Minibinder design against a flavin reductase family protein from Eubacteriales

Target sequence: MLKKIDVKELHENPFTLIGDDWALLGAGDKDKFNSMTVSWGGVGILWKNPVTTVYVRQSRYTKEFMDNNEYYTLTFLKDGHKKELTLLGTKSGRDIDKMNDSGLTPIEVENGITYEEAKLVFVCRKLFKNDLLKEQFVDESVFDACYPDADDFHTMYIGEITACYISE

Starting binder sequence: QESLEDQLERLAEEVKEKLLEASSVSEMQEVIREALLQVVALLEENGVDVSDNFGEFMDALFQIAMNVAGDDSKARRRVRGAFNSLFQ

This is the structural model for those sequences.
């Protein structure tokens, strides 16, 4: 059962939470929803708001949902869901029904869709987006390592955390 | 009936063959992601816990890809790039 809290009550380590546990980036509503597994991101304070930072390759189906919806969710699942995270990170919402065939149980929260299996959820309102471009990399070796084919860059989104839920 | 170990070895050989043909990070990532889905299916079919073993199979796929790249520094950078953003 998800309970709304103030983000300043969190005790999670964002480096393990995002980089090791991963998350589901979701956007859309009950009529048209998509999600994808993400292993990059951040949490912080920007423009006096608690925010998340997320990244989506321009080729991913989820990019369409991120661009066409005001809100997105970051859902962190309870332990034992690497199968579902692998599925949702591998198959496109063009090819499978991520609302019904994910192995997870979608549920509605105010301004978003998340999952019953969640341990932590951020509901985020998009504030800013920008593409990661070659000329912006101060250390060019990072660009060369991440984009050796010089295509399919990520778009960075920053969103205000408008609600935070934890499971009991 | 083929053992889980034999099935995984066959999958590893398929992955090696496909990686030799991959010419981009995107193609490499598709090979690796699909391989992970097959690993998940094989583990479930054999009663092995997916979540407890996931990291080990991710590491194994990384080593396969690095072995295919060998000493080619450009190929090795492509492998690292593919795995750094595999689920991103």
């Amino acid at each position: 059962m998800l309970k709304k809290i103030d983000v300043k009550e969190l005790h999670e380590n964002p480096f393990t939470l995002i980089g090791d546990d991963w998350a589901l980036l979701g956007a859309g509503d009950k009529d048209k929803f998509n999600s994808m597994t993400v292993s990059w991101g951040g949490v912080g304070i920007l423009w006096k708001n608690p925010v998340t930072t997320v990244y989506v390759r321009q080729s991913r189906y989820t990019k369409e949902f991120m661009d066409n919806n005001e809100y997105y969710t970051l859902t962190f699942l309870k332990d034992g869901h690497k199968k579902e995270l692998t599925l949702l990170g591998t198959k496109s919402g063009r090819d499978i029904d991520k609302m019904n065939d994910s192995g997870l149980t979608p549920i509605e929260v105010e301004n978003g869709i998340t999952y019953e299996e969640a341990k932590l959820v951020f509901v985020c309102r998009k504030l800013f987006k920008n593409d990661l471009l070659k000329e912006q990399f101060v250390d060019e070796s990072v660009f060369d390592a991440c984009y050796p084919d010089a295509d399919d860059f990520h778009t960075m989104y920053i969103g205000e955390i408008t609600a935070c839920y934890i499971s009991e | 009936q083929e053992s889980l170990e034999d099935q995984l070895e066959r999958l590893a050989e398929e992955v090696k063959e496909k990686l030799l043909e991959a010419s981009s990070v995107s193609e490499m990532q598709e090979v690796i992601r699909e391989a992970l889905l097959q690993v998940v299916a094989l583990l479930e079919e054999n009663g092995v816990d997916v979540s407890d073993n996931f990291g080990e199979f991710m590491d194994a796929l990384f080593q396969i890809a690095m072995n295919v790249a060998g000493d080619d520094s450009k190929a090795r950078r492509r492998v690292r790039g593919a795995f750094n953003s595999l689920f991103q």

The site on the target included Trp22, the stretch from Met36 to Trp40, nearby Tyr55, Arg57, Arg60 and His154, a lysine-rich segment from Asp79 to Lys91, and a patch from Ala145 to Asp149. The 88-residue binder met it with helices 2, 3 and 4 and a short C-terminal tail. All structures and binding outcomes described here were computed, not measured. Each design carried one mutation in the binder and was compared with the parent sequence, meaning the best design up to that point.

Ser85 to Gly left predicted binding about level with the parent sequence. In helix 4, the serine had packed against target Trp40 and hydrogen bonded to target Arg57, whereas glycine only grazed them. Binder Phe87 lost its hydrogen bonds to target Ser39, but binder Gln88 gained a backbone hydrogen bond with Arg57, so the losses may have been offset. The mutation was not kept.

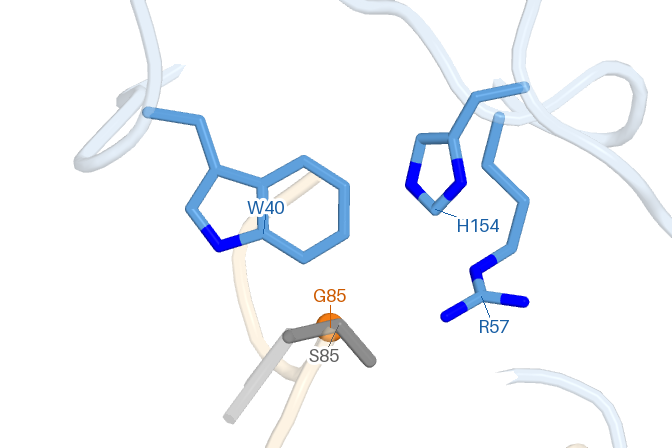
Ser85 to Gly beside target Trp40, Arg57 and His154, with the old side chain in gray, the new one in orange and target residues in blue. In every panel, a dashed line is a polar contact in that particular model; the text follows the consensus of the predictions, so the two can differ.

According to the model, Gln29 to Val probably lowered affinity. This helix 2 glutamine had only brushed target Arg57, and valine made no steady contact. Elsewhere, the salt bridge from binder Glu34 to target Lys91 and some packing disappeared, although binder Gln88 gained contacts. The effect may have been indirect, since a branched valine suits a helix less well than glutamine. Gln29 stayed.

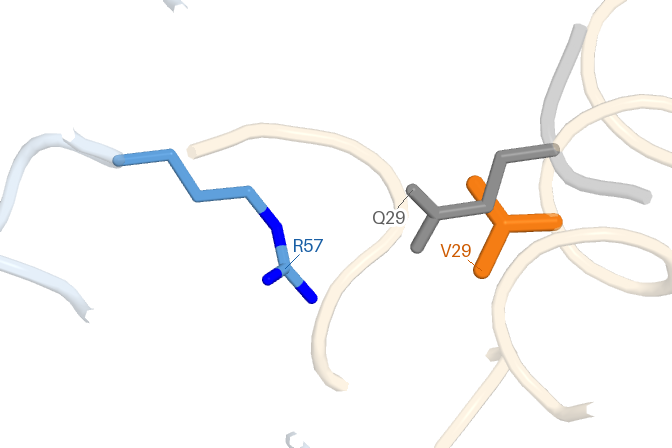
Gln29 to Val, shown with target Arg57.

For Gln88 to Tyr, the prediction was much poorer binding. The binder's last residue had packed on target Val38 and Trp40 while hydrogen bonding to the backbone of target Ser39, Trp40 and Tyr55. Tyrosine lay against Trp40, Arg57 and His154 of the target and bonded to Arg57, but lost those backbone bonds. A glutamine amide can both donate and accept hydrogen bonds in a small space, which the bulky ring apparently could not match. The mutation was dropped.

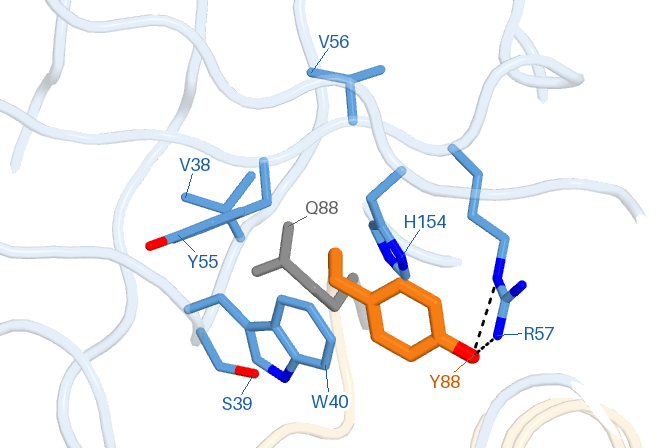
Gln88 to Tyr among target Val38, Ser39, Trp40, Tyr55, Val56, Arg57 and His154.

With Glu44 to Trp, computed binding held steady. The helix 2 glutamate had both packed against target Lys83 and formed a salt bridge with it. Tryptophan kept only the packing, and binder Val40 gained contact with target Thr86. The charge pair seemed dispensable, but the larger side chain offered no advantage and was not adopted.

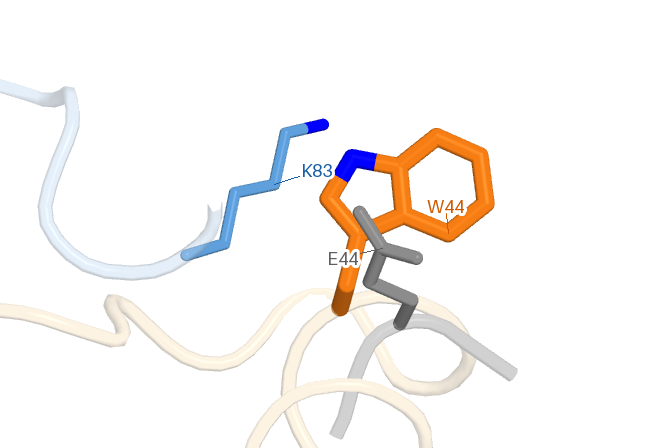
Glu44 to Trp next to target Lys83.

The model suggested that Glu44 to Leu did not alter affinity appreciably. Leucine also gave up the salt bridge and still rested on target Lys83. Lysine has a long hydrocarbon stem, and contact with that stem may be why acidic, aromatic and aliphatic residues served about equally here. Glu44 remained.

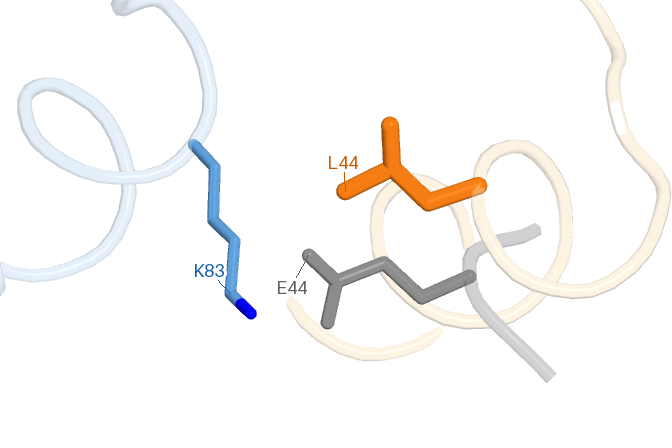
Leu in place of Glu44, with target Lys83.

The forecast for Glu34 to Gln was essentially unchanged binding. Removing this helix 2 charge broke the salt bridge to target Lys91 and left a glutamine that hardly reached target Thr90 or Lys91. Surface salt bridges often contribute little because water competes for both partners, which may have applied here. The parent sequence was retained.

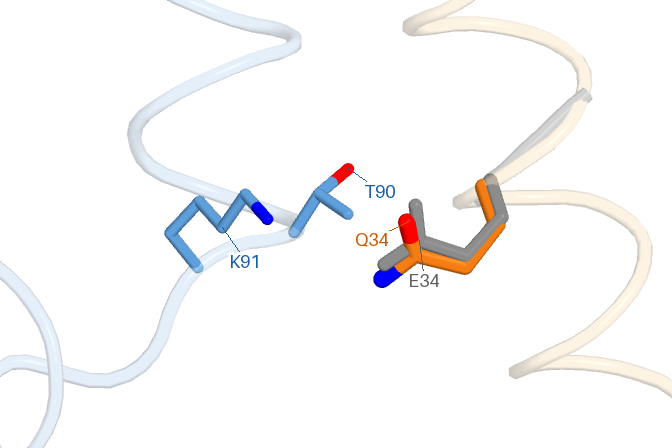
Glu34 to Gln near target Thr90 and Lys91.

Leu36 to Phe kept modelled binding close to that of the parent sequence. Both side chains, on helix 2, made only glancing contact with target Thr86, so the ring added no real interface. Binder Gln88 lost its backbone hydrogen bond to target His154 without evident cost. This mutation was also set aside.

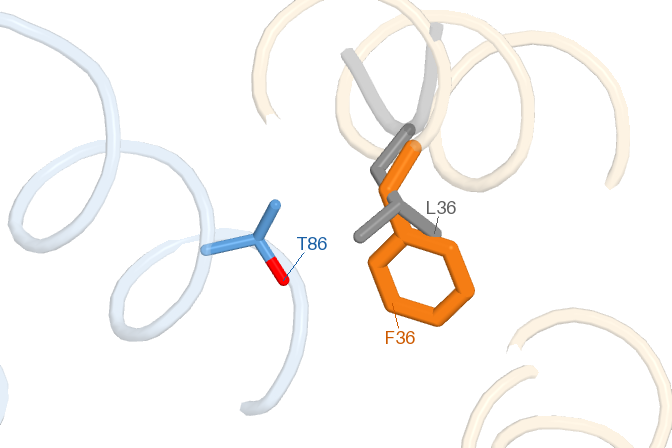
Leu36 to Phe alongside target Thr86.

In the model, Asn84 to Phe raised affinity. The helix 4 asparagine had contributed a hydrogen bond from its backbone to target Trp40. Phenylalanine instead packed against Trp40, Ala145 and Cys146 of the target. These residues offer a largely nonpolar surface, and covering it with an aromatic ring likely accounted for the gain. This design became the parent sequence.

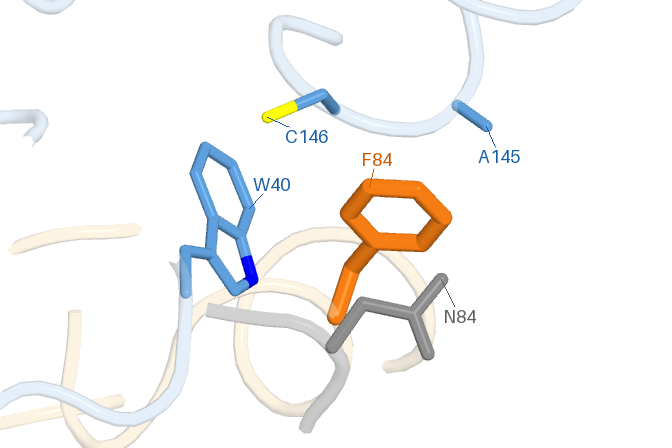
Asn84 to Phe with target Trp40, Ala145 and Cys146.

Gln29 to Tyr gave much weaker predicted binding than the new parent sequence. Where glutamine had skimmed target Arg57, tyrosine skimmed target Arg60, Gly89 and Thr90 without packing firmly. Binder Glu34 lost its contacts with Thr90 and Lys91, while binder Arg33 gained a hydrogen bond to the Thr90 backbone. Helix 2 may have shifted, but the contacts did not explain so large a drop. The mutation was discarded.

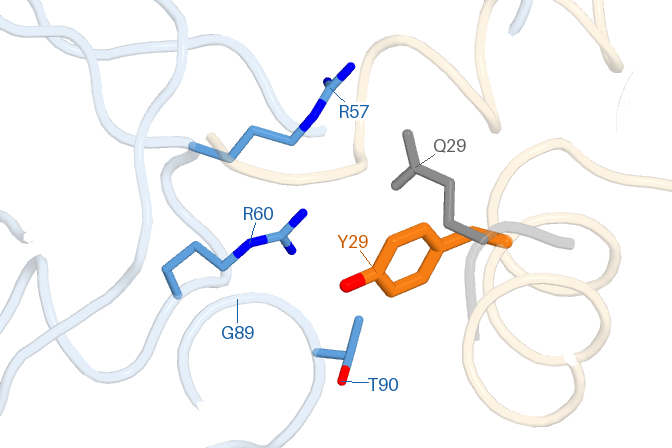
Gln29 to Tyr, shown with target Arg57, Arg60, Gly89 and Thr90.

After Leu37 to Val, computed binding deteriorated sharply. From helix 2, leucine had reached across target Thr86, Leu87, Thr90 and Lys91. The shorter valine reached only Thr90, and binder Glu34 also lost its packing on that residue. Hydrophobicity alone was evidently not enough, and the length of leucine was probably needed to fill the space between the two helices. Leu37 was kept.

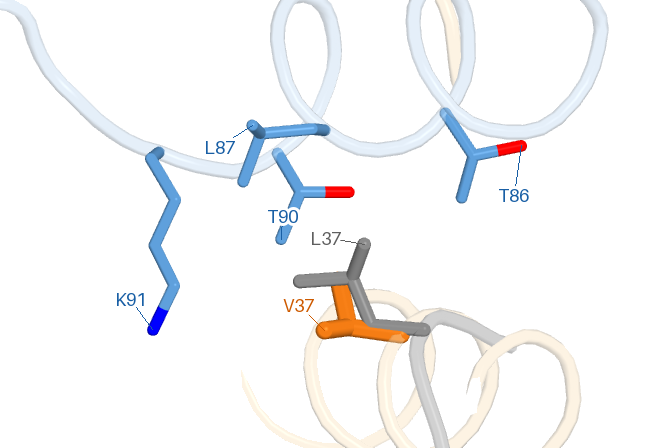
Leu37 to Val facing target Thr86, Leu87, Thr90 and Lys91.

By the model's estimate, Gln29 to Lys greatly reduced affinity. The light contact with target Arg57 became a close approach of like charges, and binder Phe87 lost its backbone-to-backbone hydrogen bond with target Ser39. Repulsion may have contributed, but uncharged valine and tyrosine had also fared worse than glutamine. The position seemed sensitive for reasons its sparse contacts did not reveal, and it was left as Gln.

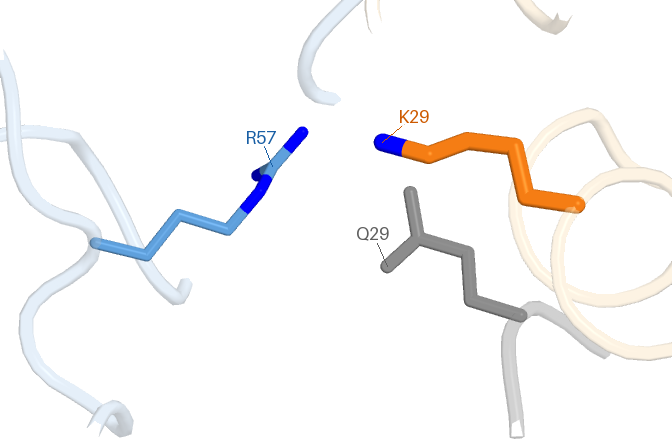
Gln29 to Lys near target Arg57.

The prediction for Gln88 to Arg was far poorer binding. The model could not place this design with confidence, so no new contacts could be set against the glutamine's hydrogen bonds. Arginine may simply have been too long for the spot, and its charge would be unwelcome near target Arg57 and Arg60. It was not carried forward.

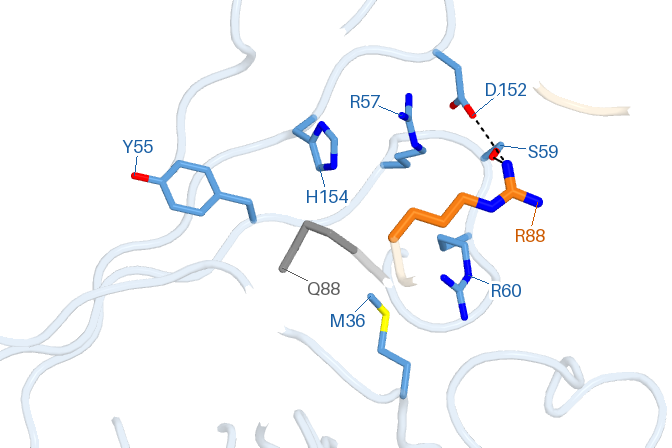
Gln88 to Arg, shown with target Met36, Tyr55, Arg57, Ser59, Arg60, Asp152 and His154.

Under Gln88 to Phe, modelled binding fell well below that of the parent sequence. The ring preserved packing on target Val38 and Trp40, but had no polar groups to bond to the backbone of target Ser39, Trp40 and Tyr55. Binder Phe87 also lost its backbone pairing with Ser39. Together with tyrosine and arginine, this suggested that the position depended on the size and hydrogen bonding of glutamine, which was retained.

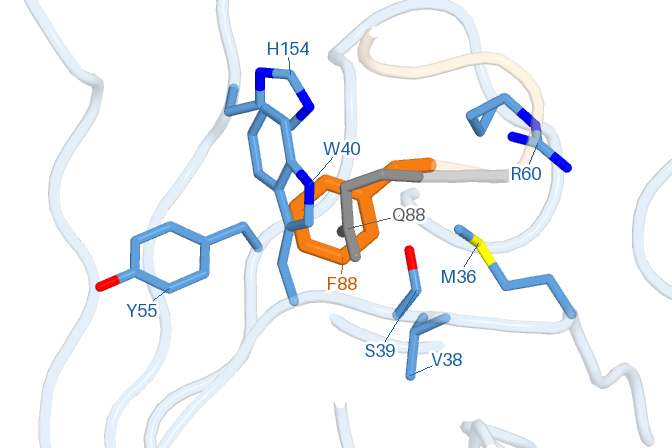
Gln88 to Phe among target Met36, Val38, Ser39, Trp40, Tyr55, Arg60 and His154.

The model indicated that Ser51 to Asp boosted affinity. In the parent sequence, this helix 3 serine made only faint contact with target Gly80 and Lys82. Aspartate packed against both and hydrogen bonded to the Gly80 backbone, although binder Val50 lost contact with Lys82. The firmer hold on this loop probably helped, and a negative charge may have suited the nearby lysines, though no salt bridge appeared. The design, now carrying Phe84 and Asp51, became the parent sequence.

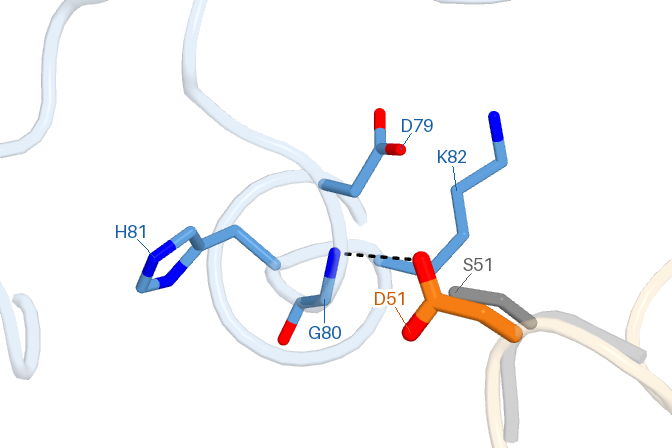
Ser51 to Asp beside target Asp79, Gly80, His81 and Lys82.

Val25 to Lys was expected to bind more poorly. The helix 2 valine had packed on target Pro148 and hydrogen bonded through its backbone to target Asp149. Lysine kept both contacts and added a hydrogen bond to the backbone of target Cys146, but brought its positive charge close to target Arg57. That repulsion plausibly outweighed the new bond, and the mutation was left out.

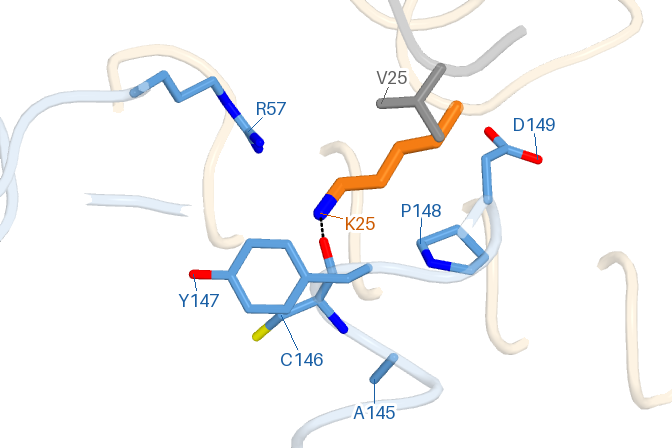
Val25 to Lys with target Arg57, Ala145, Cys146, Tyr147, Pro148 and Asp149.

The best design overall combined Asn84 to Phe with Ser51 to Asp. It was predicted to bind far better than the starting binder, with a confidently modelled interface.

Final binder sequence: QESLEDQLERLAEEVKEKLLEASSVSEMQEVIREALLQVVALLEENGVDVDDNFGEFMDALFQIAMNVAGDDSKARRRVRGAFFSLFQ

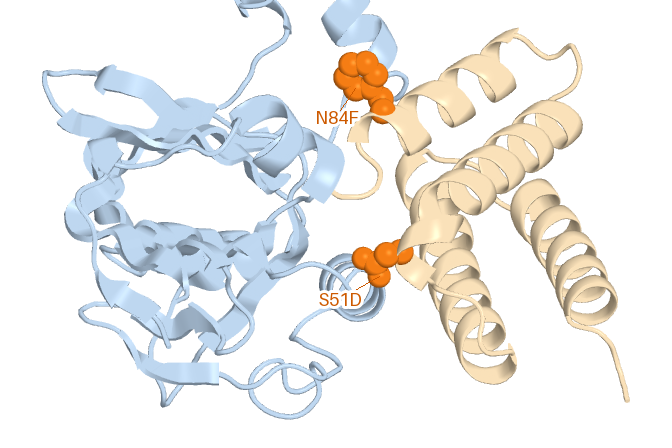
The final complex, with the target in pale blue, the binder in pale orange and the side chains that differ from the start as orange spheres.

For this target, the predictions favored a binder with glutamine at 88 to hydrogen bond to the target backbone around Ser39, Trp40 and Tyr55, and an aromatic ring at 84 to cover target Trp40, Ala145 and Cys146. They also favored leucine at 37 against the target helix bearing Thr86 and Thr90, aspartate at 51 beside target Gly80, valine at 25 and glutamine at 29. Binder Phe54 and Phe87 packed on target Trp22, and binder Arg78 paired with target Asp149, but none of the three was varied. Binder positions 34, 36, 44 and 85 tolerated the mutations tried, including those that removed salt bridges. The predictions argued against larger side chains at 88, a shorter one at 37, replacing Gln29, and adding positive charge near target Arg57.